Mutating a minibinder against a Cupin 2 conserved barrel domain protein

The target is a Cupin 2 conserved barrel domain protein from the Patescibacteria group.

Target sequence: MHEPAPEELWRRKLVDEGFDNVYIWRDAPHAEYHDHSHPFTSAHIILDGEMRVVSEKEGRILRPGDRMDVIAGTIHSVAMGDEGCRYIVAEKH

Starting binder sequence: LNLSASLDGNTLTIAVEKDGVQYPVNIDELEPGASYALYYAPAGLSPEELKKFEKRKKELEEKRRKIVEKKVKEYPPDIAEALLRANSLPPGV

Predicted complex (target, then binder):
């Protein structure tokens, strides 16, 4: 009996929470995304590297193991760290 | 099937993995910022600015779709379908 990879465990958990479209995204070092929003709620779990998210005037640095959900309609911006960032993302529609 | 995406400067790569085999599409002819603009209107755009953004987004999506359509002809049908569907997914953040 083998233990599932951490990524598979997160996928199962996110599906149980009602998310779908679970996939892995990787952004290059220093990639930047200006202020924007989505019509859906999204969950993000950091796997490698780091990202800085500014939402509602608050900045957070997310590192491997951290989770951040962005509620539908929330304006946010993102900057990836010096090594980029690889993360699980899922969408709740 | 496992879907992933990465963005490095002007280069967007989407990929599907099946049975340990990667099937990538590199979309390296996009303009600077084009992949970012394809999914995200900046917050605060006027109606006229949003209209221009949406027009440009559709133009870039069509260019990207043509690249994906050409590349996936080399791939099995189930992989090709997944990659074509992935072309419309939003960026991770």
């Amino acid at each position: 009996m083998h233990e599932p990879a951490p990524e598979e465990l997160w996928r199962r958990k996110l599906v149980d929470e009602g998310f779908d479209n679970v996939y892995i995204w990787r952004d290059a070092p220093h990639a930047e995304y200006h202020d924007h929003s989505h019509p859906f709620t999204s969950a993000h779990i950091i796997l490698d590297g780091e990202m800085r998210v500014v939402s509602e005037k608050e900045g957070r640095i997310l590192r491997p193991g951290d989770r951040m959900d962005v509620i539908a309609g929330t304006i946010h911006s993102v900057a990836m760290g010096d090594e980029g960032c690889r993360y699980i993302v899922a969408e709740k529609h | 099937l496992n879907l992933s995406a990465s963005l490095d400067g002007n280069t967007l790569t989407i990929a599907v993995e099946k049975d340990g085999v990667q099937y990538p599409v590199n979309i390296d002819e996009l303009e600077p910022g084009a992949s970012y603009a394809l999914y995200y209107a900046p917050a605060g755009l006027s109606p006229e600015e949003l209209k221009k953004f949406e027009k440009r987004k559709k133009e870039l999506e069509e260019k990207r779709r043509k690249i994906v359509e050409k590349k996936v002809k080399e791939y099995p049908p189930d992989i090709a379908e997944a990659l074509l569907r992935a072309n419309s997914l939003p960026p991770g953040v």

All structures here are computer models, and the effects on binding are predicted from them rather than measured.

The binder's loop residue Y40 rests against target Y33, H36 and H38. What does the mutation Y40F do? The variant ranks worse, so the starting design remains the parent sequence, which is replaced only when a trial ranks better. The mutation removes just a hydroxyl group, but the complex cannot be modelled reliably, leaving the cause open.

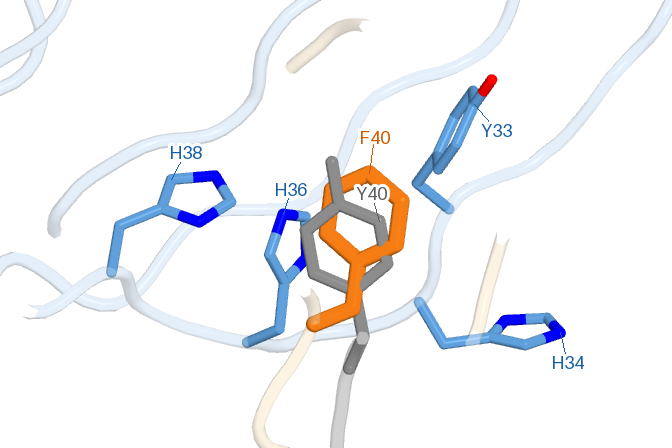
Y40F is shown near target Y33, H34, H36 and H38, with the old side chain gray, the new one orange and target residues blue. Throughout, dashed lines are the polar contacts of just the one model drawn; some don't hold up in repeat predictions, and the text doesn't count them.

Binder L12, on the second strand, touches target W25, while loop residue P90 touches target F40 and hydrogen-bonds through its backbone to target Y23. How do L12E and P90K fare together? They are expected to hurt and are dropped. No dependable binding arrangement emerges. A charge beside the tryptophan may be costly, but either mutation could be responsible.

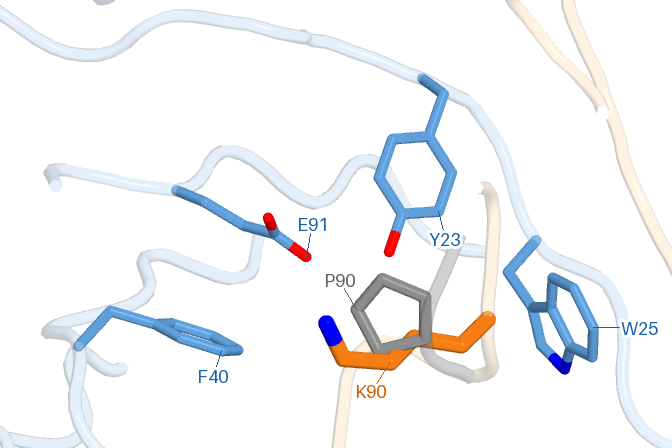
P90K is shown with target Y23, W25, F40 and E91.

What if L12K changes that same neighbor of target W25, while P42R replaces a loop proline lying against target H34? This pair ranks worse and is set aside, with its placement on the target uncertain. Both charges have now accompanied a loss at binder position 12, suggesting a nonpolar preference, although neither is tested alone.

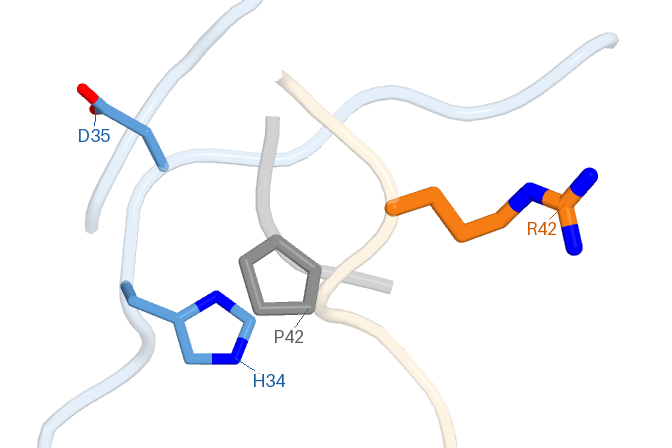
P42R is shown near target H34 and D35, with the variant overlaid on the earlier design's pose.

Binder A5, on the first strand, touches target W25 and pairs its backbone with target I24 and R26. The binder's terminal V93 sits among target Y33, M51, V78, M80 and Y87. What follows from A5F with V93I? The design is expected to be a stronger binder and becomes the parent sequence. F5 keeps its predecessor's contacts and also reaches target Y23. I93 touches target Y33, M51 and Y87, retaining backbone hydrogen bonds to target H36, H38 and H76, and binder N2 now meets target R11. Added aromatic packing is a plausible reason, though this trial cannot divide the credit.

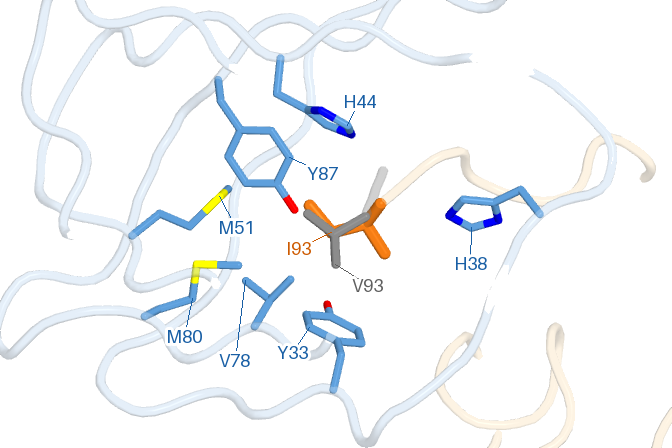
V93I is shown among target Y33, H38, H44, M51, V78, M80 and Y87.

With binder F5 lying against target Y23 and W25, what is the effect of F5L alone? It ranks worse, and F5 stays. Leucine keeps the same partners and backbone bonds, and the design even gains contacts with target R26 and Y87. A flat ring probably fits the two aromatic neighbors better than a branched aliphatic chain does.

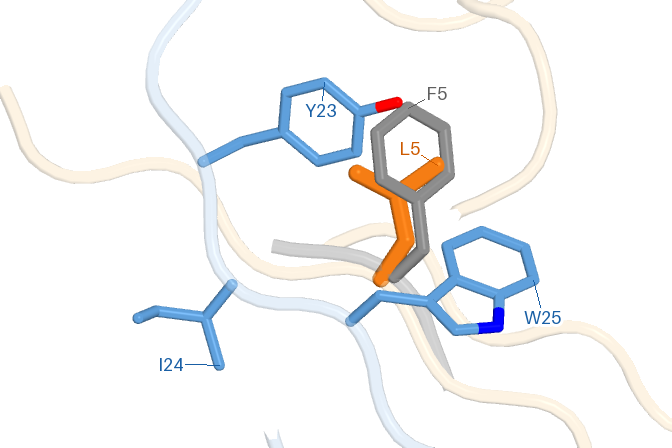
F5L is shown beside target Y23, I24 and W25.

In the parent sequence, binder P90 only grazes target Y23 and E91. How does P90E compare? It is expected to help and is carried forward. The glutamate itself merely brushes target Y23, F40 and E91, but binder L7 gains contact with target W25, and binder P91 with target Y23. The benefit may be indirect, with the loop settling more comfortably without this proline's rigid ring.

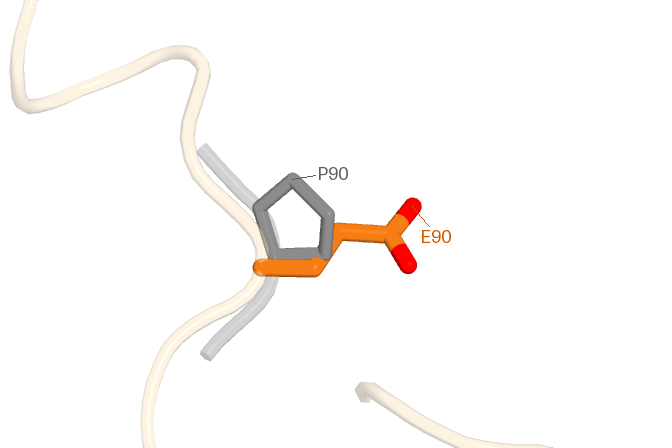
P90E is shown with no target residue close enough to draw.

Binder S35, in the first helix, has no steady partner, whereas I93 now nestles against target H44, M51, V78 and Y87. What happens with S35I and I93M? The variant ranks far worse and is discarded. I35 finds no steady partner either, M93 adds packing with target V53 and H76 and a backbone bond to Y87, and binder P42 loses target H34. These contacts do not readily explain so large a drop.

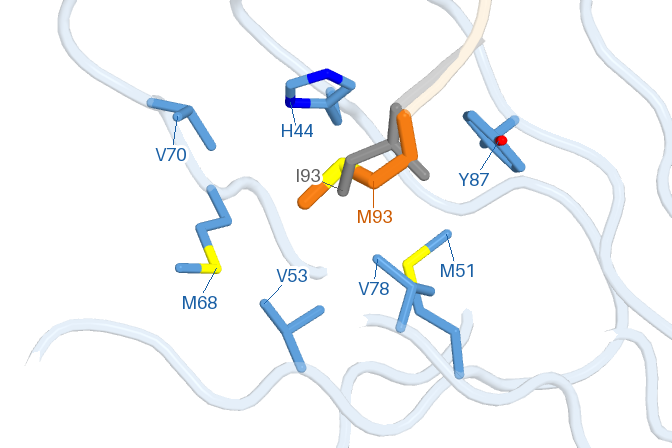
I93M is shown among target H44, M51, V53, V78 and Y87.

Binder D8, on the first strand, touches target A28. What does D8P do? It is expected to hurt greatly, so D8 stays. There is no trustworthy model of the complex, but proline restricts the backbone and lacks an amide hydrogen, so it may distort the strand that pairs with the target.

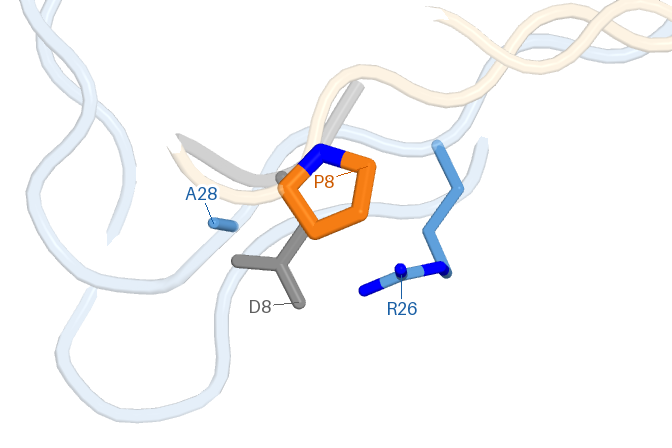
D8P is shown near target R26 and A28, with the variant overlaid on the earlier design's pose.

Suppose D8W changes that neighbor of target A28, and G92W replaces a glycine whose backbone bonds to target Y23. How does the design rank? Far worse, and neither mutation is kept. W8 spreads across target R26 through P29, and W92 touches target Y23, F40 and E91. Meanwhile binder L89 loses target Y23, and I93 trades target H44 and M51 for Y33. The added bulk may push the binder's tail out of position.

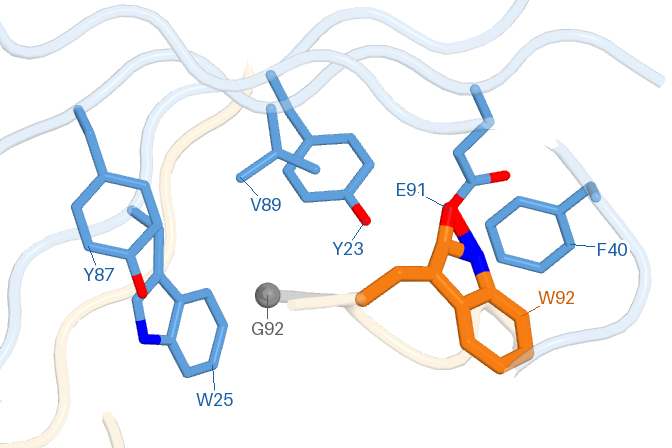
G92W is shown with target Y23, W25, F40, Y87, V89 and E91.

Binder L7 touches target W25 and pairs its backbone with target R26 and A28, while binder Y36 leans on target Y33. What comes of L7F with Y36S? The result is expected to be a weaker binder and is dropped. S36 still touches target Y33, and F7 keeps the backbone bonds but loses target W25. That lost packing, or the smaller side chain at position 36, could account for it.

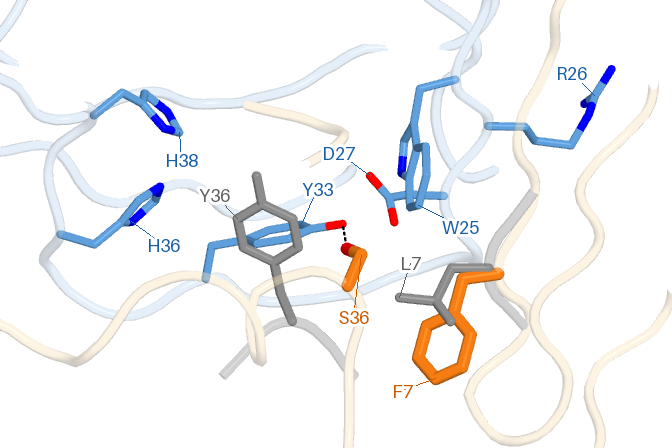
L7F and Y36S are shown with target W25, R26, D27, Y33, H36 and H38.

What about Y36L, again beside target Y33, together with I93S, in the pocket formed by target H44, M51, V78 and Y87? This combination ranks far worse, leaving the parent sequence unchanged. Its bound position is uncertain. A small, polar serine would probably fill the largely nonpolar pocket poorly, though Y36L may contribute.

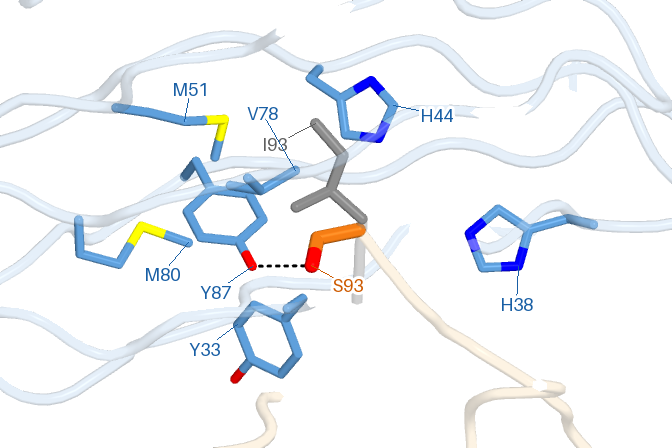
I93S is shown among target Y33, H38, H44, M51, V78, M80 and Y87.

Binder N2 makes only faint contact with target R11, and binder L7 lies against target W25. Do N2Y and L7M help or hurt? They are expected to hurt and are not kept. Y2 touches target E7, and binder E90 gains a backbone bond to target Y23. However, M7 misses target W25 and binder P91 loses target Y23, so reduced packing on these aromatics may outweigh the gains.

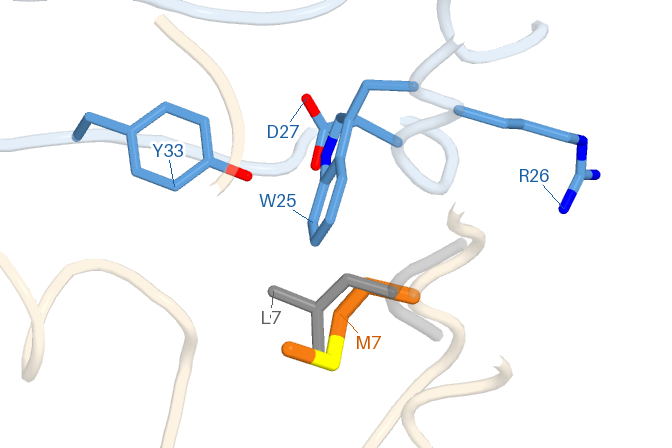
L7M is shown near target W25, R26, D27 and Y33.

Binder F5 covers target Y23 and W25, and binder L7 shares that tryptophan. How does the strand respond to F5I with L7F? A much weaker binder is expected, and both mutations are discarded. No reliable structure is available, but the result agrees with the earlier losses involving an aliphatic residue at position 5 or phenylalanine at position 7.

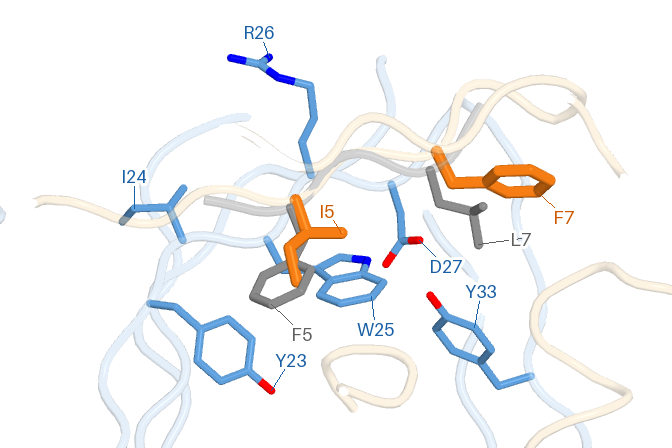
F5I and L7F are shown with target Y23 through D27 and Y33.

The binder's loop residue A43 touches target D35 and I75 and shares a backbone bond with D35. Binder G92 bonds to target Y23. What do A43V and G92R do? They rank far worse and are dropped. The binder cannot be placed with confidence. Both mutations enlarge a small residue near the target, so crowding is a reasonable guess.

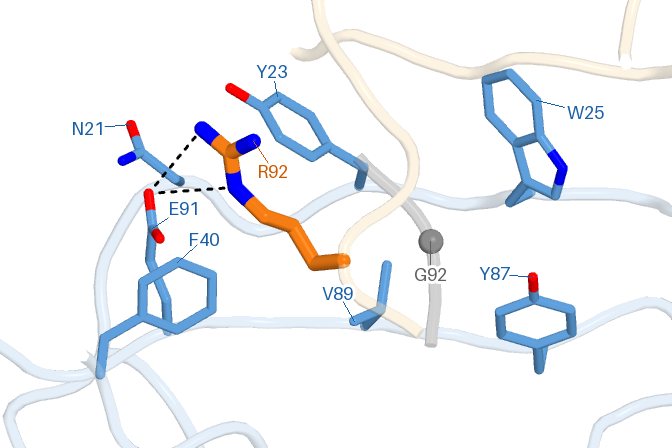
G92R is shown with target N21, Y23, W25, F40, Y87, V89 and E91.

What if L7M, beside target W25, is combined with A37G, at a helix position with no steady target contact? The variant ranks worse, so the parent sequence stands. M7 again keeps its backbone bonds but loses target W25, and G37 makes no lasting contact. The repeated pattern suggests leucine fits better, although glycine could also loosen the helix.

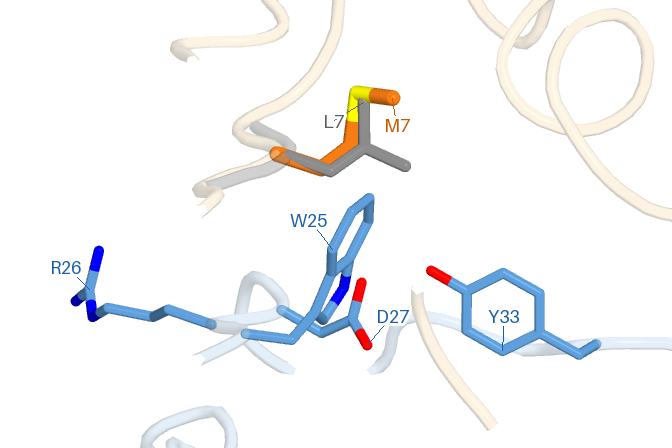
L7M is shown alongside target W25, R26, D27 and Y33.

Binder Y40 now touches target H36 and H38 and hydrogen-bonds to the latter, while S88, in the binder's third helix, has no steady partner. How do Y40M and S88K fare? They rank better, and both join the parent sequence. M40 lies against target Y33 and H36, with a backbone bond to target H34, and K88 makes no steady contact. Binder G92 gains backbone bonds to target S42, H44 and E91, although P91 loses target Y23 and I93 loses target H44 and M51. Flexible methionine may allow the tail to reseat in a way the phenylalanine of Y40F does not, but its effect is not separated from that of S88K.

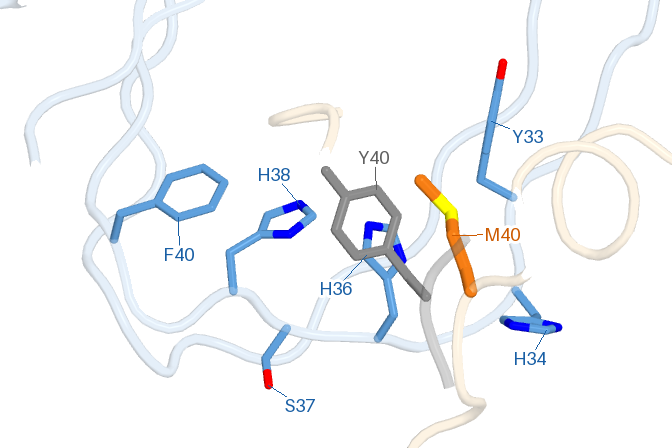
Y40M is shown with target Y33, H34, H36, S37, H38 and F40.

Binder S6 lightly brushes target R26, and the backbone of binder G92 bonds to target Y23, S42, H44 and E91. What results from S6W with G92M? The pair is expected to hurt greatly and is discarded. W6 rests on target R26, and M92 touches target Y23, F40, V89 and E91 but keeps only the bond to H44. Binder N2, L12 and Y36 also lose their contacts with target R11, W25 and H34, respectively. New packing apparently cannot make up for the lost interactions.

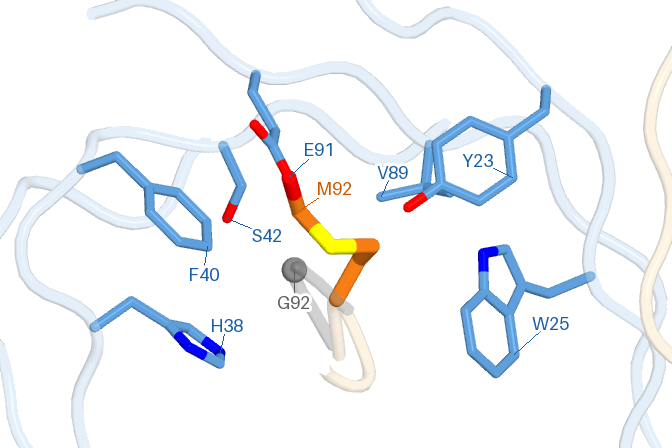
G92M is shown with target Y23, W25, H38, F40, S42, V89 and E91.

Binder A34, in the first helix, touches target Y33. What does A34L do? It ranks far worse, and alanine stays. L34 has no steady target contact. Binder I93 gains target H44, M51 and V78, but G92 loses its bonds to target S42, H44 and E91. The larger side chain may shift how the binder sits, at the expense of those bonds.

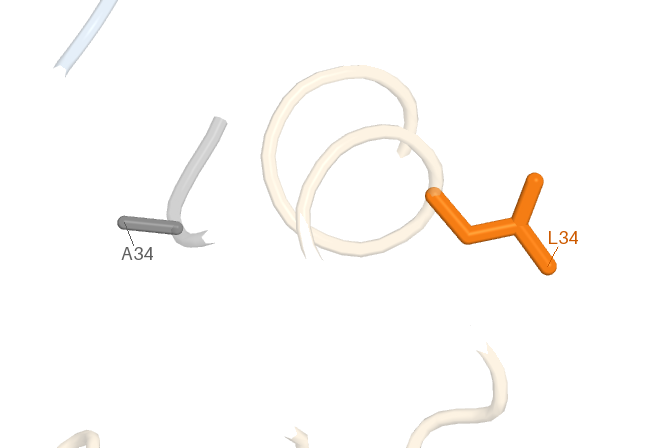
A34L is shown with the old binder overlaid on the new pose and no target residue close enough to draw.

The best design carries A5F, Y40M, S88K, P90E and V93I. It ranks far better than the starting design, and its interface is predicted with confidence.

Final binder sequence: LNLSFSLDGNTLTIAVEKDGVQYPVNIDELEPGASYALYMAPAGLSPEELKKFEKRKKELEEKRRKIVEKKVKEYPPDIAEALLRANKLEPGI

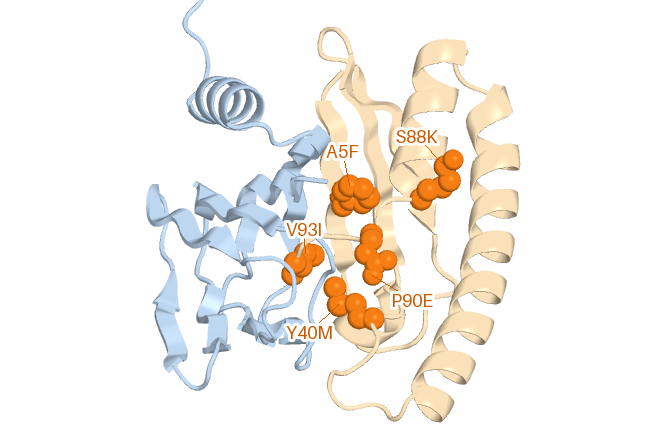
The whole final complex is shown with the target pale blue, the binder pale orange and side chains that differ from the start as orange spheres.

The predictions favor a binder strand whose backbone, at L3, F5 and L7, pairs with target I24, R26 and A28. Phenylalanine is preferred at position 5, against target Y23 and W25. Paired mutations suggest keeping leucine at binder positions 7 and 12. Along target Y33 through H36, the favored binder presents a small A34, a flexible M40 and compact P42 and A43.

In the binder's tail, the predictions favor glutamate over proline at position 90, glycine at 92 with its backbone bonded to target Y23, S42, H44 and E91, and a branched nonpolar residue such as isoleucine at 93, its backbone held by target H36, H38 and H76. They disfavor proline at binder position 8, leucine at 5 or 34, and phenylalanine at 40. Less certainly, because the mutations come in pairs, they also disfavor charge at 12, valine at 43, bulky side chains at 92, and serine or methionine at 93.